The target is the flagellar protein FliS from Sphingomonadales, possibly a single domain of it.

Target sequence: MEGASPHRLVSILYEELQNALAGAIRAREGGQDVAANSQMARAKSILAALEAGLDFDRGGTLATTLCGIYRAMQRQLANTPNDVEKLNEVRSGVANLAESWRALVA

Starting minibinder sequence: SSLFKELFKEIKEGGDPDALFIFLIVYRLFETGGKIDERLRRKIVKVIKEYYGVEDDEEAEEILEELLEEYEDLDPEEKEEVKEFIDYLRSQ

Folding the sequences together gives this model.
């Protein structure tokens, strides 16, 4: 993780978030609630890090877009942690963010 | 009305990750002169179908082309606003 550019760091965090959500979904589907809760905690920590990394001084109202996305995802995970359909919706949104970030760096 | 302006308004107001993805791919198509990889092309078609509620790949491709044309036709001030948003996203 050391030495990664800011943009690459965000891409890595999106990949790790996708992995945590996939792990939580698989664990829920397998009845492994302790494993699912662990992956959910990991997902929540990654979202908090993404939100904390936003630069509102430079971005102003444009940073609000990403903040809104991250906070909506955090609320979804907090409100419906056992709902696999809702977890998949968050996972899909993260996949699209990851593709967006990949497209930005070409 | 302009599909691109509606898309950009949605991004500024609500932050829908699908809308953001479409917006960025339209900008990348403009920036690269149409050079995006095949995986990304398949993905954008799928996301457009879902976001705009169309079922036909050809119809989704037409929407993408329309979005690109509308971006290219923006006046200079509007293009600068888009570029500022892109520059911010790239700095994150």
């Amino acid at each position: 993780m050391e030495g990664a550019s800011p943009h690459r760091l965000v891409s890595i965090l999106y990949e790790e978030l996708q992995n945590a959500l996939a792990g939580a979904i698989r664990a829920r589907e397998g009845g492994q609630d302790v494993a699912a809760n662990s992956q959910m905690a990991r997902a929540k920590s990654i979202l908090a890090a993404l939100e904390a990394g936003l630069d509102f001084d430079r971005g102003g109202t444009l940073a609000t877009t990403l903040c809104g996305i991250y906070r909506a995802m955090q609320r979804q995970l907090a409100n419906t942690p056992n709902d696999v359909e809702k977890l998949n919706e968050v996972r899909s949104g993260v996949a699209n963010l990851a593709e967006s970030w990949r497209a930005l760096v070409a | 009305s302009s599909l691109f302006k509606e898309l950009f308004k949605e991004i500024k107001e609500g932050g829908d990750p699908d809308a953001l993805f479409i917006f960025l791919i339209v900008y990348r198509l403009f920036e690269t002169g149409g050079k995006i990889d095949e995986r990304l092309r398949r993905k954008i078609v799928k996301v457009i179908k879902e976001y705009y509620g169309v079922e036909d790949d050809e119809e989704a491709e037409e929407i993408l082309e329309e979005l690109l044309e509308e971006y290219e036709d923006l006046d200079p001030e509007e293009k600068e606003e888009v570029k500022e948003f892109i520059d911010y996203l790239r700095s994150q």

Every structure and every effect on binding described here is a computed prediction, not a measurement.

Q: What happens when the binder's Ile11 and Phe23 both become Leu?

A: Affinity is expected to stay about the same, so the starting design remains the incumbent, the best design so far. Position 11, in helix 1, hydrogen bonds to the target's Thr65 through its backbone, which Leu does equally well. Position 23, in helix 2, makes no lasting contact with the target in either form.

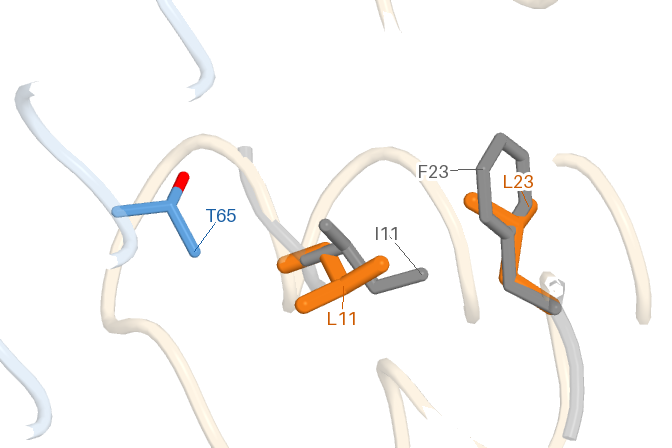
Ile11 to Leu and Phe23 to Leu near the target's Thr65, with old side chains in gray, new ones in orange and target residues in blue. Only one of the repeated predictions is pictured each time, with dashes for its possible hydrogen bonds; the text counts only contacts that most of the models share.

Q: What about changing both Ile11 and Tyr88 of the binder to Phe?

A: This is expected to be a weaker binder, and it is dropped. In the incumbent, Tyr88 on helix 5 lies against the target's Arg58, Gly59, Leu62 and Ala63 and hydrogen bonds to the backbone of Asp55. The variant cannot be placed reliably on the target. Losing the Tyr hydroxyl or adding bulk at position 11 could be responsible.

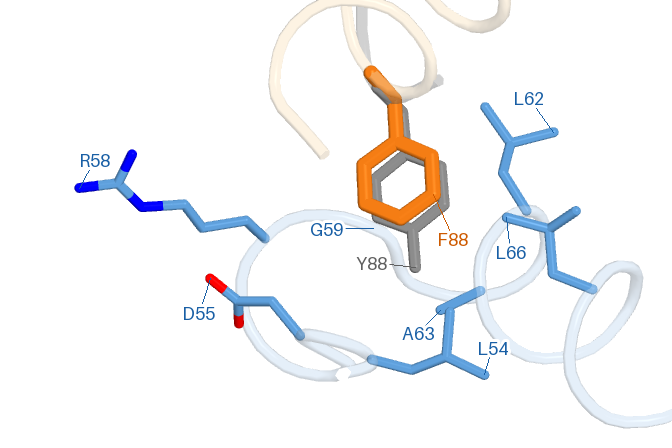
Tyr88 to Phe, with target residues including Asp55, Arg58, Gly59 and Leu62.

Q: How does the binder fare with Phe21 to Ser, in helix 2?

A: The replacement is expected to enhance affinity greatly, and it gives a new incumbent. Phe rested on the target's Asn96, Glu99 and Ser100. Ser still touches Asn96 and makes hydrogen bonds with the backbone of Asn96 and Leu97 and with Ser100. The binder's Leu20 now reaches the target's Ile69 and Leu97, and its Pro17 reaches Met73, although hydrogen bonds from its Lys43 and Ser91 disappear. A small polar side chain probably lets helix 2 settle closer than the ring allowed.

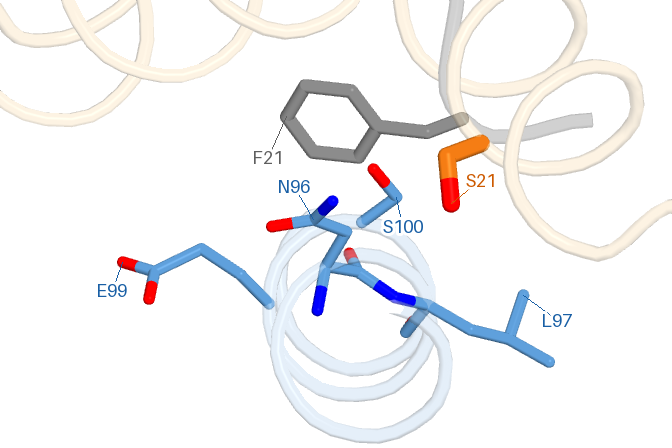
Phe21 to Ser beside the target's Asn96, Leu97, Glu99 and Ser100.

Q: Does reversing a charge on the binder's helix 5, Glu84 to Arg, matter?

A: No real change in affinity is expected, and the incumbent stays. Glu had no consistent partner on the target, and Arg only grazes its Leu62. The binder's Ser91 regains a hydrogen bond to the target's Arg58, without evident benefit.

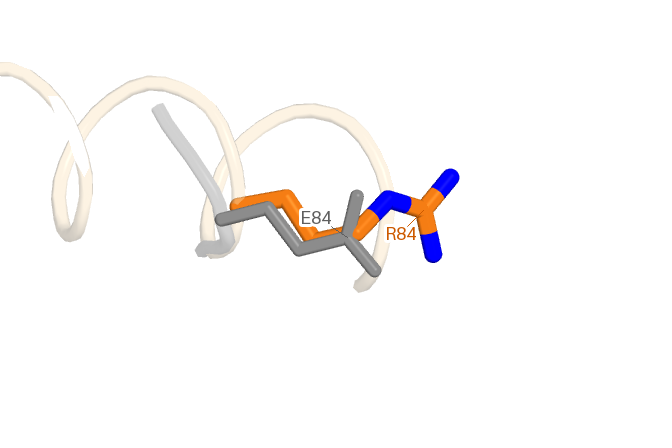
Glu84 to Arg, with no target residue near enough to be drawn.

Q: What does Asp18 to Tyr do in the binder's helix 2?

A: It is expected to reduce affinity sharply and is not kept. Asp hydrogen bonds to the target's Asn96, whereas Tyr gives up that bond and leans on Gly93. A large ring appears to be a poor substitute for a short polar group here.

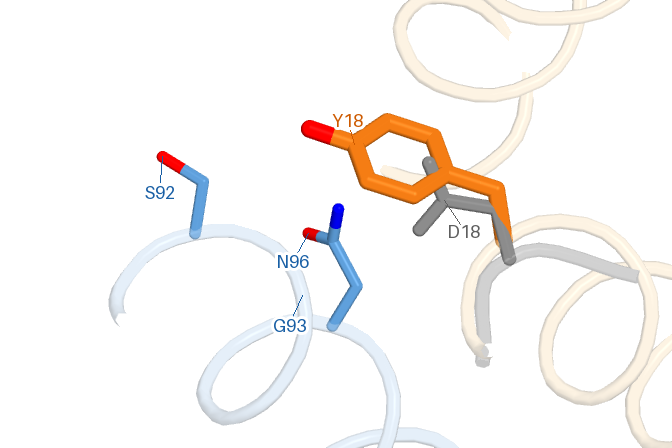
Asp18 to Tyr, with the target's Ser92, Gly93 and Asn96.

Q: And if the binder's loop residue Asp16 becomes Asn?

A: Predicted affinity is essentially unchanged, so Asp stays. Both side chains merely brush the target's Ile69, and the charge seems to matter little. Elsewhere the binder gains a contact with the target's Leu66 and loses some with Thr61 and Leu97.

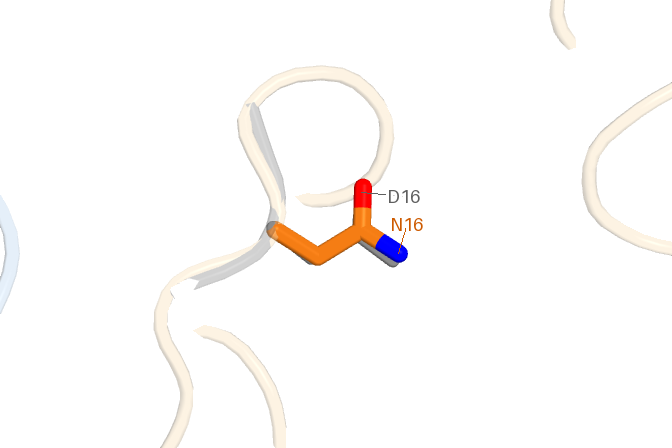
Asp16 to Asn, with no target residue within drawing range.

Q: What follows from Leu40 to Ile, in the binder's helix 3?

A: The variant is expected to bind about as well as the incumbent, which stands. Leu touches the target's Glu99, while Ile touches Ala103 instead. One hydrophobic side chain replaces another of the same size, and the trade looks even.

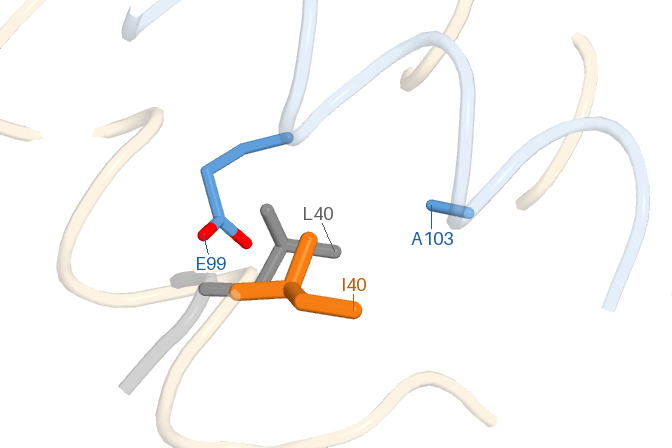
Leu40 to Ile near the target's Glu99 and Ala103.

Q: Further along that helix, what is the effect of Val47 to Phe?

A: A much weaker binder is expected, and Val is retained. Both residues sit against the target's Asn96, and the binder's Leu40 shifts from the target's Glu99 to Ala103. These contacts do not explain so large a loss, though the ring may crowd the area around Asn96.

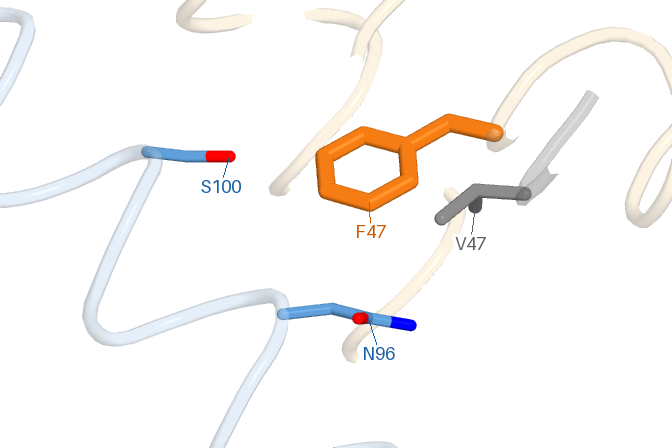
Val47 to Phe, with the target's Asn96 and Ser100.

Q: How does Leu24 to Ser, in the binder's helix 2, turn out?

A: It is expected to reduce affinity severely and is discarded. Leu covers the target's Ser100 and Leu104, and with Ser there is no dependable model of the complex. The residue that suits position 21 probably removes needed hydrophobic bulk just one helical turn away.

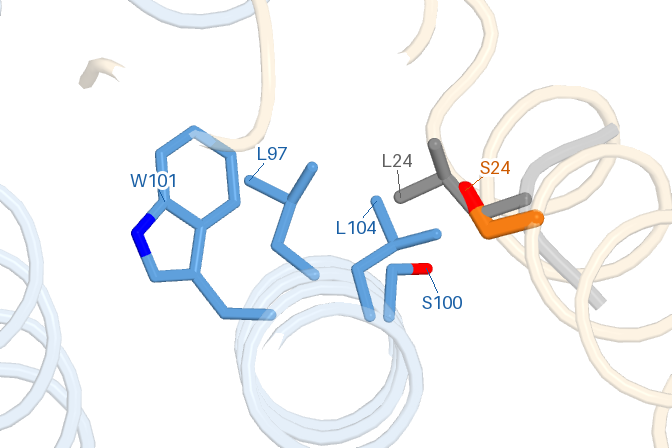
Leu24 to Ser facing the target's Leu97, Ser100, Trp101 and Leu104.

Q: What if the binder's Leu20 is replaced by Glu?

A: Expected affinity falls steeply, so the incumbent holds. Leu20, also in helix 2, nestles against the target's Ile69 and Leu97, while the Glu variant finds no trustworthy placement. Burying a carboxylate among hydrophobic side chains would cost it its water and offer nothing to balance its charge.

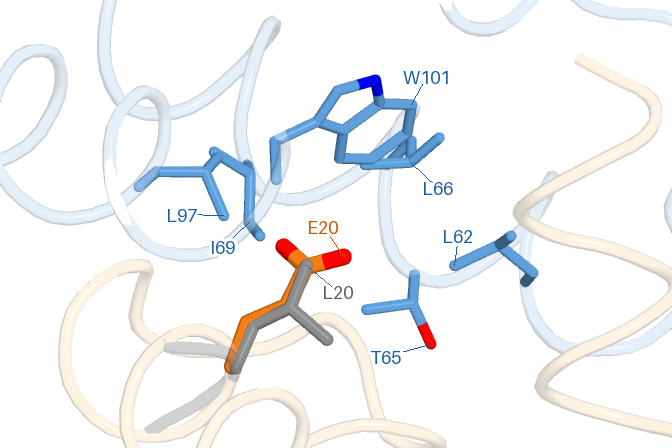
Leu20 to Glu, with the variant laid onto the earlier design's pose among target residues including Leu62, Ile69 and Leu97.

Q: Suppose the binder's Ser21 returns to Phe while its Arg90 becomes Lys?

A: The pair is expected to make a far weaker binder and is set aside. Phe again lies on the target's Asn96, Glu99 and Ser100, the hydrogen bonds of Ser vanish, and the binder's Leu20 loses the target's Leu97. On helix 5, Lys90 still touches the target's Leu104 but lacks Arg's hydrogen bond to that backbone. The earlier step at position 21 suggests that Phe could account for the loss, leaving the share of Lys unknown.

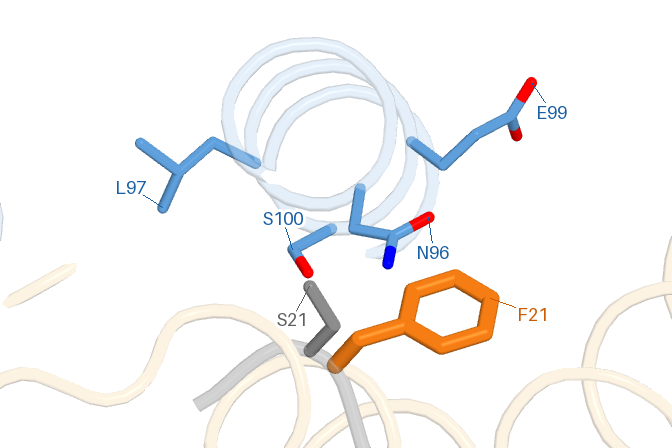
Ser21 to Phe, with the target's Asn96, Leu97, Glu99 and Ser100.

Q: What comes of lengthening the binder's Asp18 to Glu?

A: This is expected to reduce affinity, and Asp stays. Glu preserves both the charge and the hydrogen bond to the target's Asn96, but the binder's Pro17 loses contact with the target's Leu97. Taken with the Tyr result, this suggests that the site needs a short side chain.

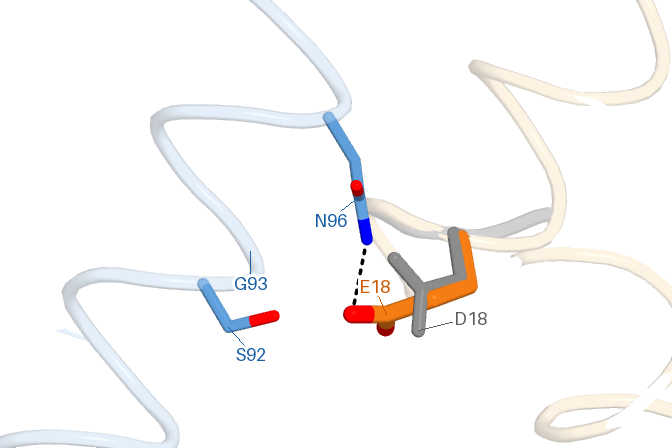
Asp18 to Glu near the target's Ser92, Gly93 and Asn96.

Q: How about Lys43 to Phe, in the binder's helix 3?

A: A stronger binder is expected, and it becomes the incumbent. Lys lay along the target's Asn96 and Glu99 and formed a salt bridge with Glu99. Phe covers the same residues without the bridge, and new hydrogen bonds join the binder's Ser21 to the target's Ser100 and its Lys46 to Asn96. An exposed salt bridge is often worth little, so the ring's broad face and the added bonds may outweigh it.

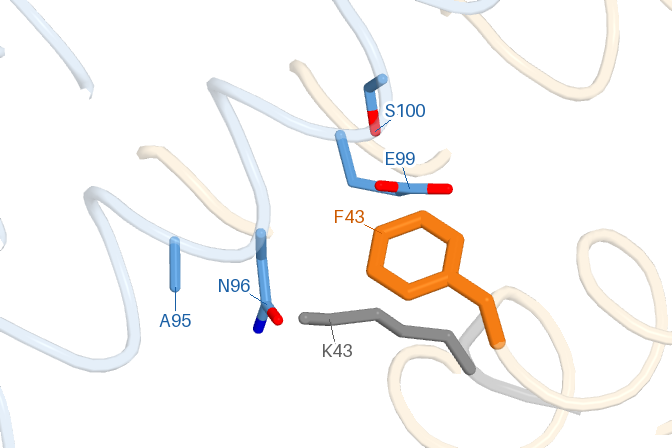
Lys43 to Phe against the target's Ala95, Asn96, Glu99 and Ser100.

Q: What results from Arg28 to Lys together with Gln92 to Asn in the binder?

A: Together they are expected to enhance affinity, and both enter the incumbent. On helix 2, Arg28 hydrogen bonded to the backbone of the target's Ala103 and Ala106, while Lys keeps the Ala103 bond and also rests against that residue. At the binder's C-terminus, Gln92 made a backbone-to-backbone hydrogen bond with the target's His7, whereas Asn touches Pro6 and hydrogen bonds to Arg58. Neither replacement is tested alone, so the credit cannot be divided.

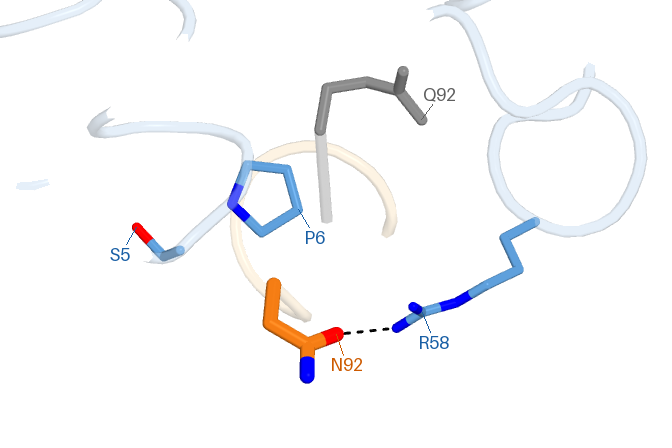
Gln92 to Asn, with the old binder laid onto the new pose near the target's Ser5, Pro6 and Arg58.

Q: What happens if that Lys28 becomes Gln?

A: A large drop in affinity is expected, so Lys remains. Lys bonds to the backbone of the target's Ala103, but the position of the Gln variant on the target is uncertain. Arg and Lys are both long and positive, which may suit the free carbonyls at the end of this target helix better than a shorter, neutral amide.

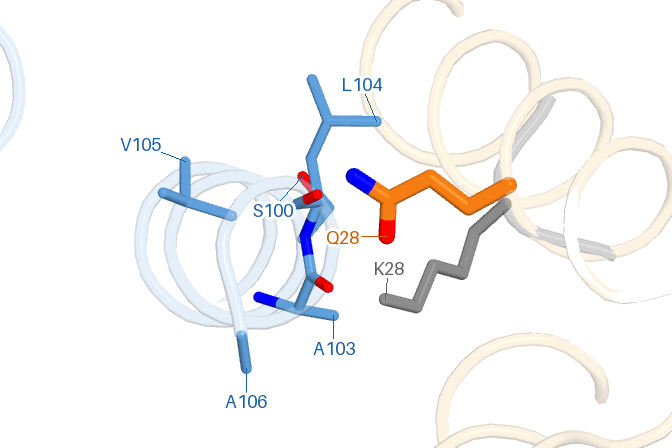
Lys28 to Gln, with the variant laid onto the earlier design's pose near the target's Ala103, Leu104 and Ala106.

Q: Does Leu89 to Val, in the binder's helix 5, make a difference?

A: Affinity is expected to hold roughly level, and the incumbent is unchanged. Leu touches the target's Leu62, Trp101 and Leu104. Val no longer reaches Leu62, though the binder's Tyr88 picks up the target's Leu66. This hydrophobic patch seems to accept a somewhat smaller partner.

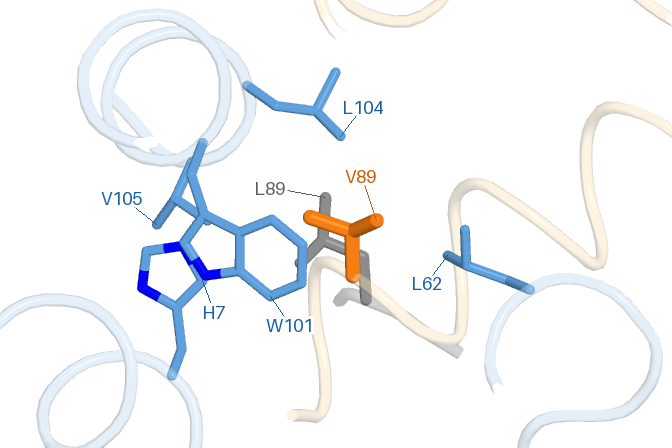
Leu89 to Val, with target residues including Leu62, Trp101 and Leu104.

Q: How does the binder respond to Asp18 to Tyr combined with Glu50 to Thr?

A: It is expected to be much weaker, and neither replacement is kept. Tyr again abandons the hydrogen bond to the target's Asn96, lying on Ser92 and Gly93. Glu50, in helix 3, only skimmed the target's Ser92 and Asn96, and Thr makes no regular contact. The binder's Lys46 also loses its bond to Asn96. Tyr18 was damaging by itself earlier, making it the likelier cause.

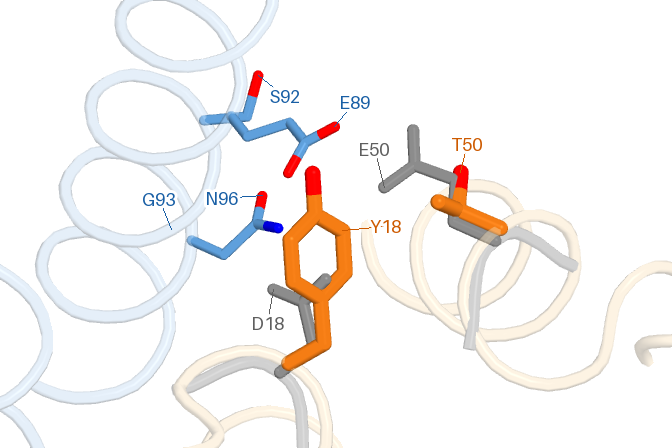
Asp18 to Tyr and Glu50 to Thr, with the target's Glu89, Ser92, Gly93 and Asn96.

Q: What about Val47 to Ala with Glu50 to Arg, both in the binder's helix 3?

A: These are expected to reduce affinity greatly, and the incumbent is retained. Ala scarcely reaches the target's Asn96, which Val sat against, and Arg settles on Ser92, which Glu only skimmed. The binder's Lys46 loses its bond to Asn96, and its Arg39 comes near the target's similarly charged Arg102. Either replacement might unsettle helix 3, and this step cannot separate them.

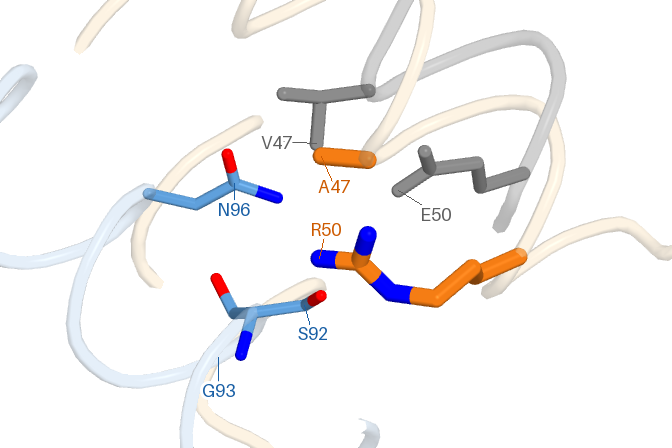
Val47 to Ala and Glu50 to Arg, with the target's Ser92, Gly93 and Asn96.

The best design overall carries Phe21 to Ser, Arg28 to Lys, Lys43 to Phe and Gln92 to Asn. It is expected to be a far stronger binder than the starting design, and its interface is modelled with confidence.

Final sequence: SSLFKELFKEIKEGGDPDALSIFLIVYKLFETGGKIDERLRRFIVKVIKEYYGVEDDEEAEEILEELLEEYEDLDPEEKEEVKEFIDYLRSN

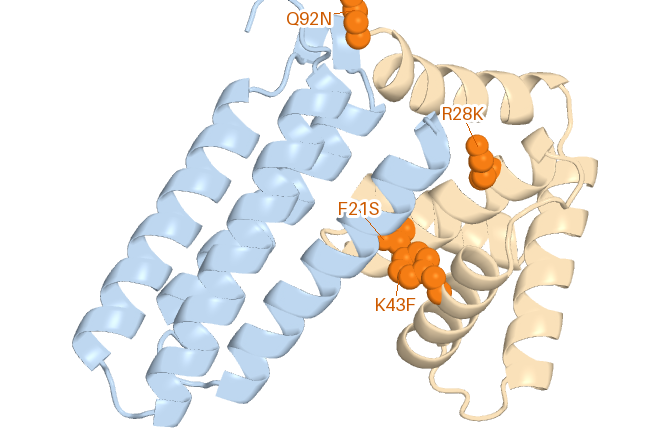
The whole final complex, with the target in pale blue, the binder in pale orange and the side chains that differ from the start as orange spheres.

For this target, the predictions favor a binder whose helix 2 fits closely. That means hydrophobic Leu20 against the target's Ile69 and Leu97, hydrophobic Leu24 over Ser100, and a small, polar Ser21 bonding to the stretch from Asn96 to Ser100. The short Asp18 is preferred beside the target's Asn96, and a long, positive residue at binder position 28 beside the backbone of Ala103.

On helix 3, they favor aromatic Phe43 over the target's Asn96 and Glu99, with a medium-sized Val47 nearby. Helix 5 supplies Phe85, Tyr88 and Leu89 to the target's surface around Leu62, with Val tolerated at 89. The predictions argue against bulk at binder positions 18, 21 and 47, a negative charge at 20, a small polar residue at 24 and a neutral amide at 28.